# Shaping a nanobody interface with PqqD

The target is coenzyme PQQ synthesis protein D (PqqD) from Streptomyces. The site examined here combines a largely helical surface, bearing hydrophobic and acidic side chains, with neighbouring strand and loop residues.

Target sequence: MLVEPETVALVREDGTLQLESARTGSTYLCGPMGTAIWIALQQHAGHVEPAVEVLAVRWNRNPRWLRADFDTFIGELQDADLVSVVE

Starting nanobody: QVQLQESGGGLVQPGGSLRLSCAASGSIASFNSMGWYRQAPGKQREQVATILSNGNTVYADSVKGRFTISRDNAKNTVYLQMNSLKPEDTAVYYCNATRGLFSEDPDESWGQGTQVTVSS

Folding the sequences together gives this model.
Amino acid sequence: MLVEPETVALVREDGTLQLESARTGSTYLCGPMGTAIWIALQQHAGHVEPAVEVLAVRWNRNPRWLRADFDTFIGELQDADLVSVVE
Amino acid sequence: QVQLQESGGGLVQPGGSLRLSCAASGSIASFNSMGWYRQAPGKQREQVATILSNGNTVYADSVKGRFTISRDNAKNTVYLQMNSLKPEDTAVYYCNATRGLFSEDPDESWGQGTQVTVSS
Repeated sequence: MLVEPETVALVREDGTLQLESARTGSTYLCGPMGTAIWIALQQHAGHVEPAVEVLAVRWNRNPRWLRADFDTFIGELQDADLVSVVE
Repeated sequence: QVQLQESGGGLVQPGGSLRLSCAASGSIASFNSMGWYRQAPGKQREQVATILSNGNTVYADSVKGRFTISRDNAKNTVYLQMNSLKPEDTAVYYCNATRGLFSEDPDESWGQGTQVTVSS
């Protein structure tokens, strides 16, 4: 996963993230778990596998099902022109 | 809110097959994740199969190779083909659809469930 160059992450008063494309004006308002997933992805340079592994342990979740959740989130961000997916 | 209605459950002998359908009251194209869960008496609900909007699928180990999930956006329907059924597959099967699950305003819908009984 690569963040589009014009995507801006803004910290909201409750500590969650608003993702906004300065290019298109598209926004995604992350809930608490979406904020955690975004942060984990940034900490791992957009590499999905290591981010999933860290959160699966932290949340005591099956990593295969958590990977499906990550892919869903990334797909929504891609649909909003906030990220791109490298095949 | 999209409403989901399951059908296709019933009584079947071990080794038999069933095809579950999950019909949605509206478009499913915007749901990034749809899938099936099941709950046997006295057990926790478990995730069985999930299909993403990009076509990728994930299965529980206990059903992999025997069950196949598919979706038809034109018919707003998700299917679960269940082959080589075992008594351990006996459960109520629930359809689920989600979008924006990790947003501040998630949209998640559940069906009412359909009973699958595998018994001789």

All structures and binding effects described here are computed, not measured in a laboratory. Numbering is sequential along each chain, and residues belong to the binder unless assigned to the target.

The nanobody has three binding loops, CDR1 to CDR3. At the start, F102 in CDR3 lies against target M33, G34, I37, D69 and F73, while CDR2 and the framework meet target R64 and W65. Each mutant is built from and compared with the reference, the best design so far.

## Mutant 1

With S to R at position 53 and L to R at position 101, the predicted interface becomes stronger. In CDR2, S53 has no steady partner, whereas R53 forms a salt bridge with target D79. In CDR3, L101 only grazes target D69 and E76, whereas R101 pairs with the former and makes a backbone hydrogen bond to the latter. Charge complementarity probably helps, though neither edit is tested alone. Both are carried forward.

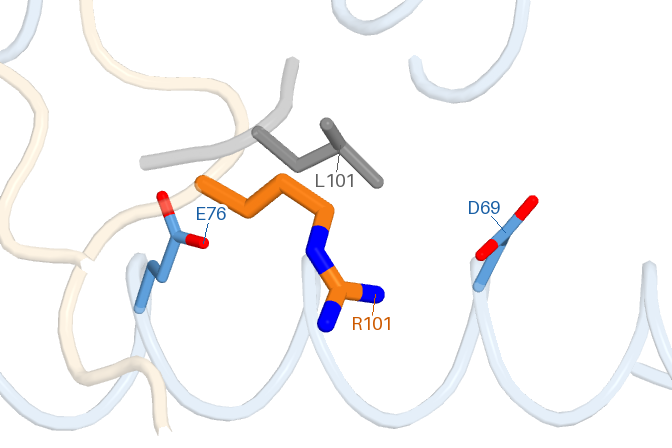
L to R at position 101, with the old side chain gray, the new one orange and target D69 and E76 blue. Throughout, dashed lines are the polar contacts of just the one model drawn; a bond that most other predictions lack is treated as absent in the text.

## Mutant 2

The binder bearing Y to F at position 59 is predicted to hold the target as well as the reference. Either ring only brushes target R64 and W65, so this CDR2 hydroxyl appears dispensable. The reference keeps Y59.

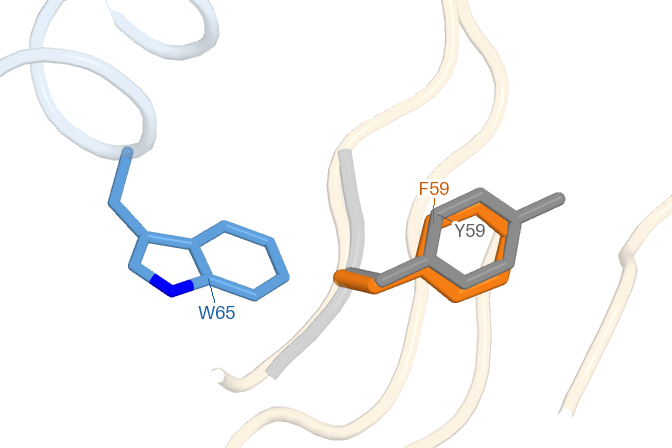
Y to F at position 59, with target W65.

## Mutant 3

Y to V at position 59 and F to Y at position 102 give a weaker predicted binder. V59 gains a backbone hydrogen bond to target R64. Y102 hydrogen-bonds to target D69 but loses the packing of F102 against target I37 and E76. A hydroxyl may suit this partly hydrophobic patch poorly, although either edit could be responsible. Neither is kept.

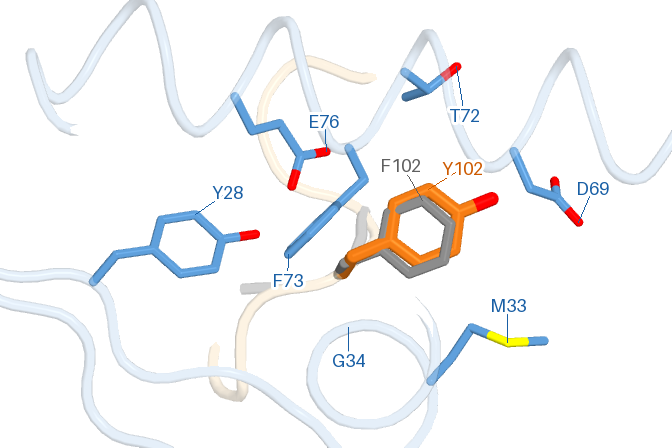
F to Y at position 102, with target M33, D69, T72, F73 and E76.

## Mutant 4

Computationally, the binder carrying F to R at position 102 binds far less favorably than the reference. F102 rests against target M33, I37 and F73, among others, while the mutant cannot be placed reliably. A charged side chain probably cannot replace the ring on this nonpolar surface. F102 stays.

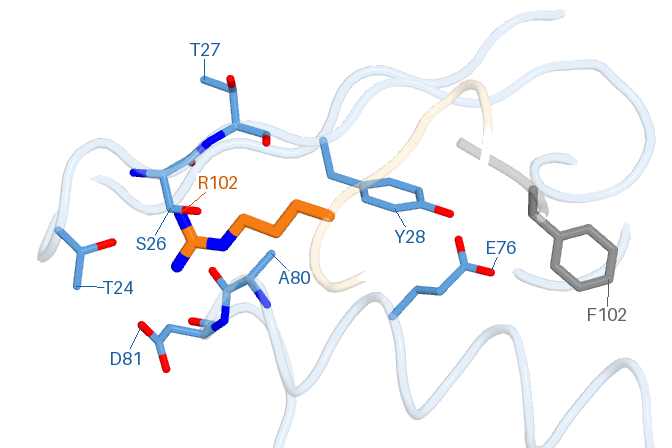
F to R at position 102, overlaid on the reference pose, with target Y28, E76 and D81.

## Mutant 5

With F to Y at position 102 and S to N at position 103, predicted affinity declines sharply. Y102 retains most of the ring's packing and hydrogen-bonds to target D69. N103 stays against target Y28 and bonds to the backbone of target L29, but loses serine's backbone hydrogen bond to target E76. These modest changes do not explain so large a decline. Both edits are dropped.

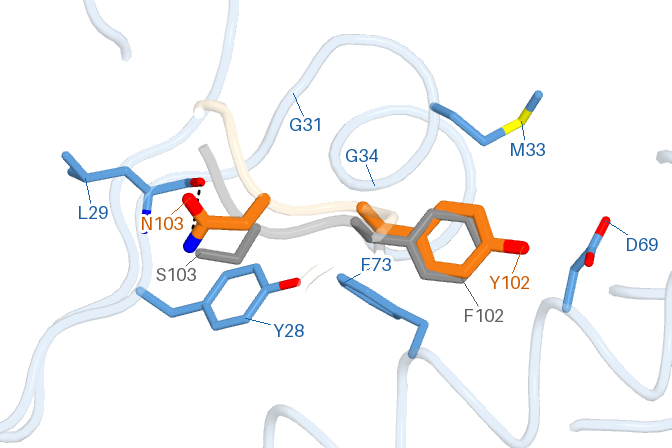
F to Y at position 102 and S to N at position 103, with target Y28, L29, M33 and D69.

## Mutant 6

With G to R at position 100, the target is predicted to be engaged better than by the reference. G100 in CDR3 merely skims target E76, whereas R100 lies against target Y28. Arginine's long side chain can cover an aromatic ring, and its charge may suit the acidic surroundings. Elsewhere, N32 gains a hydrogen bond to target D79. This mutant becomes the reference.

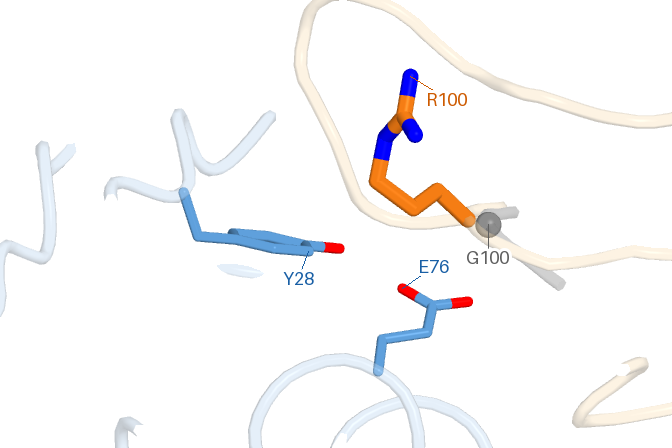
G to R at position 100, with target Y28 and E76.

## Mutant 7

With F to K at position 102, the modelled interface becomes far weaker. The ring that meets target M33, I37 and F73 is gone, and no dependable binding arrangement emerges. As with arginine, nearby acidic residues apparently cannot compensate for lost hydrophobic packing. The edit is discarded.

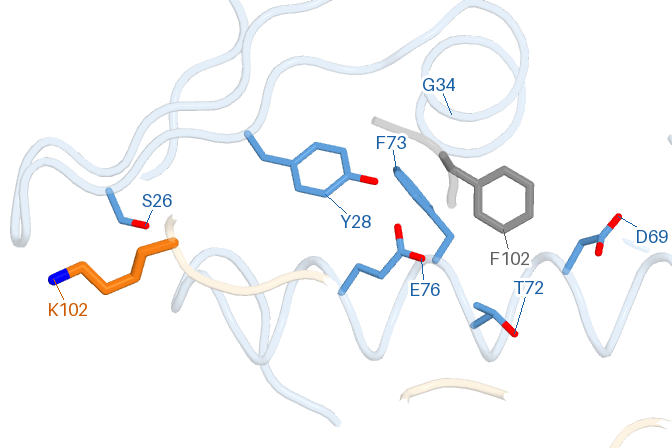
F to K at position 102, overlaid on the reference pose, with target D69, F73 and E76.

## Mutant 8

The binder bearing N to S at position 32 and S to T at position 33 is expected to hold the target better than the reference. In CDR1, N32 touches target T72, G75 and E76 and hydrogen-bonds to target D79. The shorter S32 concentrates on target E76, adding a hydrogen bond there. T33 preserves serine's contact with target T72. Small hydroxyl side chains may fit this helix well, but their contributions cannot be separated. Both edits enter the reference.

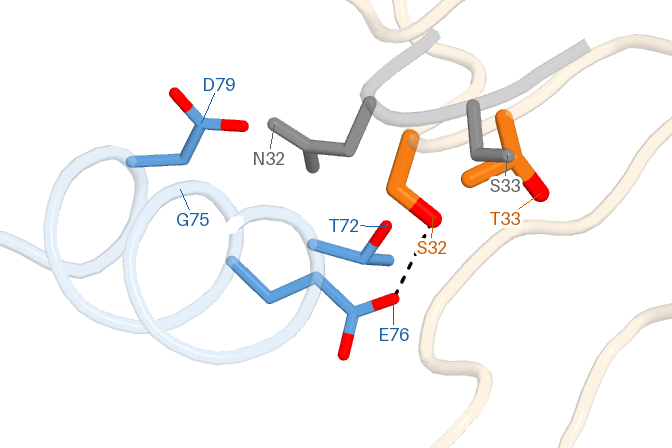
N to S at position 32 and S to T at position 33, with target T72, G75, E76 and D79.

## Mutant 9

N to S at position 56 and S to A at position 103 give a binder predicted to match the reference. Position 56 in CDR2 makes no lasting contact either way. A103 preserves the packing and backbone hydrogen bond with target Y28, suggesting that serine's hydroxyl matters little. The reference is unchanged.

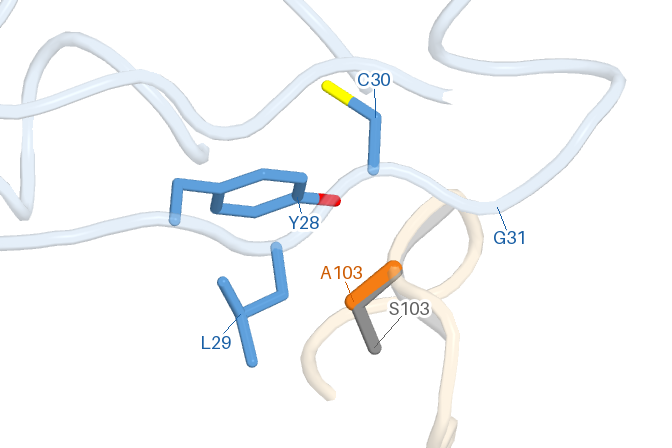
S to A at position 103, with target Y28 through G31.

## Mutant 10

Computationally, the binder carrying R to G at position 100 binds far less favorably than the reference. Both residues make a backbone hydrogen bond to target E76, although F102 loses its backbone bond to target Y28. The contacts hardly account for the size of the effect; lost positive charge or a more flexible loop may contribute. R100 stays.

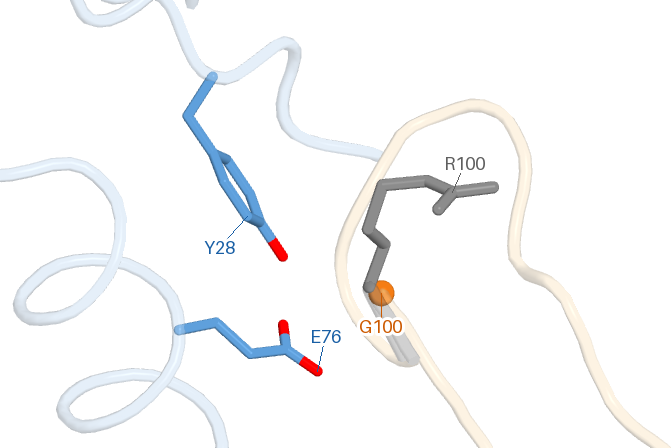
R to G at position 100, with target Y28 and E76.

## Mutant 11

With T to V at position 98 and S to A at position 103, predicted affinity is on par with the reference. Neither T98 nor V98 in CDR3 steadily meets the target, and A103 again maintains the contacts with target Y28. Neither edit is adopted.

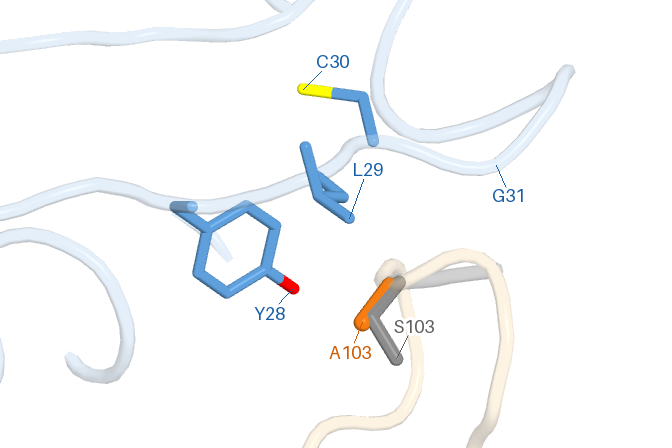
S to A at position 103, with target Y28, L29, C30 and G31.

## Mutant 12

With L to I at position 52, the modelled binder engages the target as well as the reference does. Packing at this CDR2 position shifts from target D71 to target A68, about a helical turn away, apparently an even exchange. L52 remains.

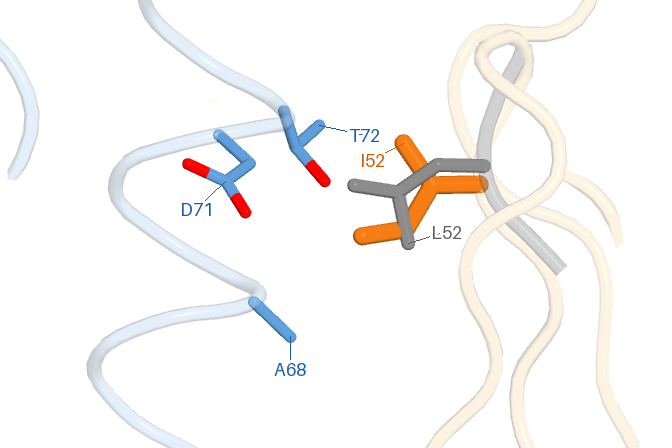
L to I at position 52, with target A68, D71 and T72.

## Mutant 13

With A to S at position 29 and L to I at position 52, the predicted interface is neither stronger nor weaker. Position 29 in CDR1 has no stable partner before or after, and I52 repeats the shift to target A68. The reference stands.

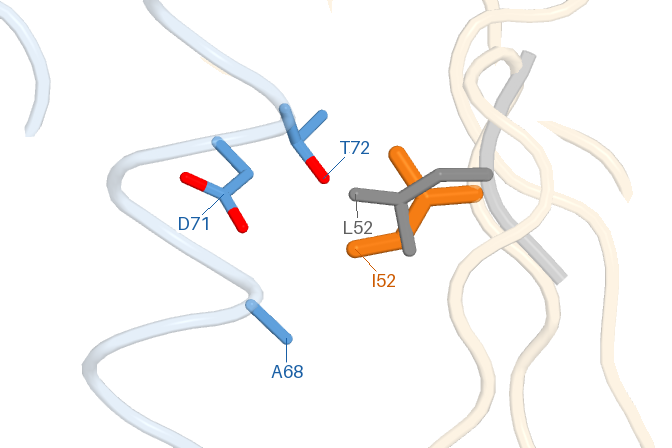
L to I at position 52, beside target A68, D71 and T72.

## Mutant 14

The binder bearing F to R at position 102 and S to L at position 103 is predicted to hold the target far worse than the reference. The original pair covers the hydrophobic patch and target Y28, but the mutant's placement is too uncertain to assign contacts. R102 alone is very damaging in mutant 4, so leucine's role is unclear. Neither edit is kept.

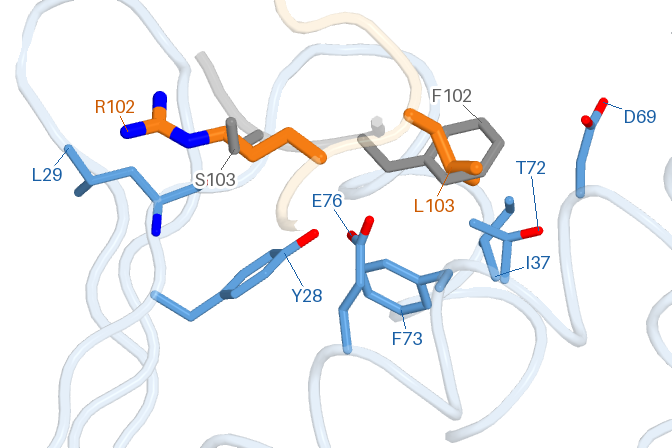
F to R at position 102 and S to L at position 103, with target Y28, I37, D69 and F73.

## Mutant 15

S to A at position 103 and E to T at position 108 give a binder of comparable predicted strength. Alanine again preserves the contacts with target Y28, while position 108 in CDR3 makes no steady contact with or without its charge. The reference is retained.

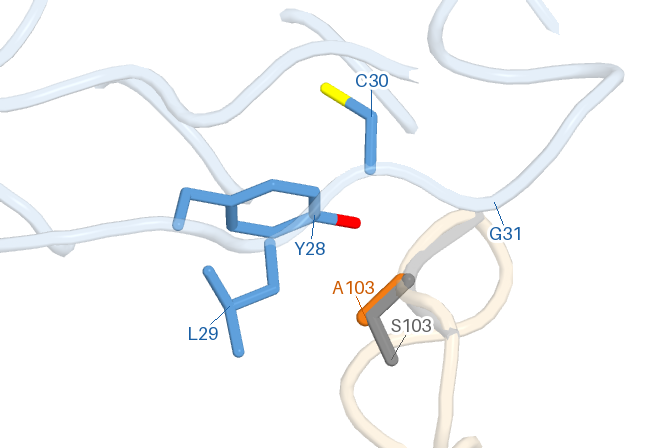
S to A at position 103, beside target Y28 through G31.

## Mutant 16

Computationally, the binder carrying R to H at position 53 and R to Y at position 101 binds less favorably than the reference. H53 only grazes target D79, losing the salt bridge. Y101 keeps the backbone hydrogen bond to target E76 but gives up the salt bridge with target D69 and packing against target T72. This supports the charge pairing inferred from mutant 1, again without separating the positions. Both arginines stay.

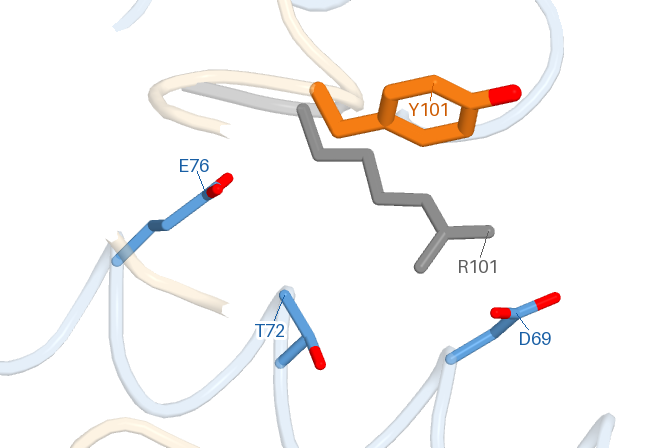
R to Y at position 101, with target D69, T72 and E76.

## Mutant 17

With F to L at position 102 and E to M at position 104, computed affinity falls steeply. L102 still touches target F73 but leaves target M33 and I37 for target Y28, E76 and L77. M104 keeps the backbone pairing with target L29 but cannot form glutamate's salt bridge with target R12. Either loss could matter, and both edits are dropped.

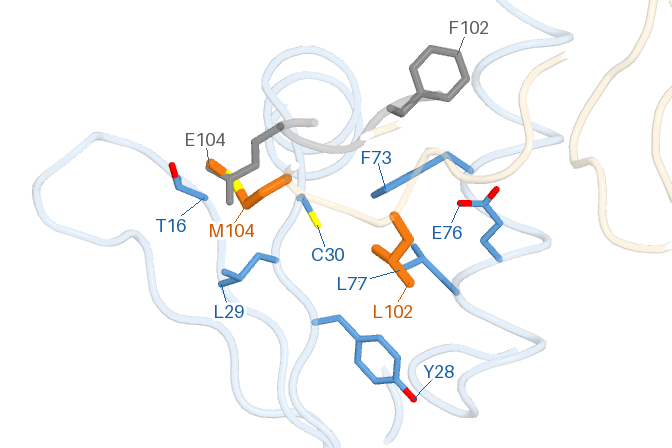
F to L at position 102 and E to M at position 104, with the old binder overlaid on the new pose beside target T16, Y28, L29 and F73.

## Mutant 18

With V to F at position 58 and S to W at position 103, predicted engagement is far poorer than in the reference. In CDR2, F58 keeps valine's contact with target W65 but exchanges target R64 for target R67 and A68. W103 retains target Y28 and adds packing against target L29. The contacts offer no clear explanation, though either bulky ring may strain the fit. Neither edit is kept.

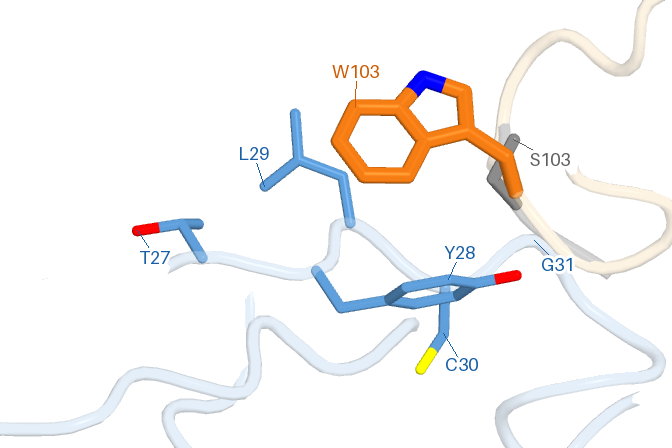
S to W at position 103, with target T27 through G31.

## What the predictions favor

The best design overall is mutant 8, which is predicted to bind far better than the starting nanobody. It carries S32, T33, R53, R100 and R101.

Final sequence: QVQLQESGGGLVQPGGSLRLSCAASGSIASFSTMGWYRQAPGKQREQVATILRNGNTVYADSVKGRFTISRDNAKNTVYLQMNSLKPEDTAVYYCNATRRRFSEDPDESWGQGTQVTVSS

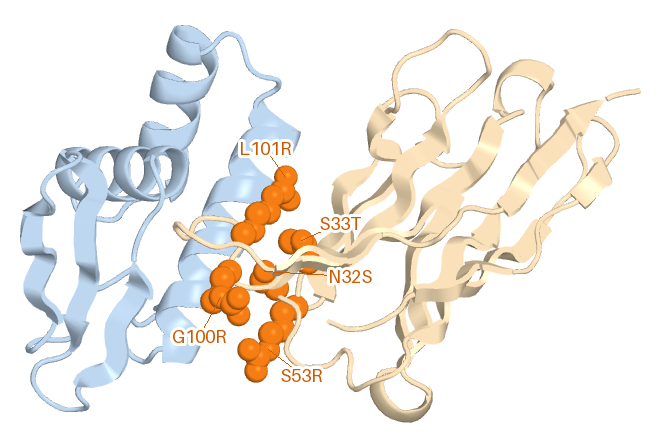
The final complex, with the target pale blue, the binder pale orange and side chains that differ from the start as orange spheres.

The predictions favor an interface centred on CDR3, with phenylalanine at position 102 against target M33, I37 and F73. Around it, they favor arginines at positions 53 and 101 to pair with target D79 and D69, and another at position 100 near target E76. The small hydroxyl residues S32 and T33 together suit the same acidic helix. Beside the target strand, position 103 accepts serine or alanine, and glutamate at position 104 supplies a partner for target R12.

The modest edits tried at positions 29, 52, 56, 98 and 108 make little predicted difference, as does removing the hydroxyl of Y59. The clearest things to avoid are a positive charge at position 102 and glycine at position 100. Tyrosine or leucine at position 102 and larger residues at position 103 also appear unfavorable, although that evidence comes only from combined edits.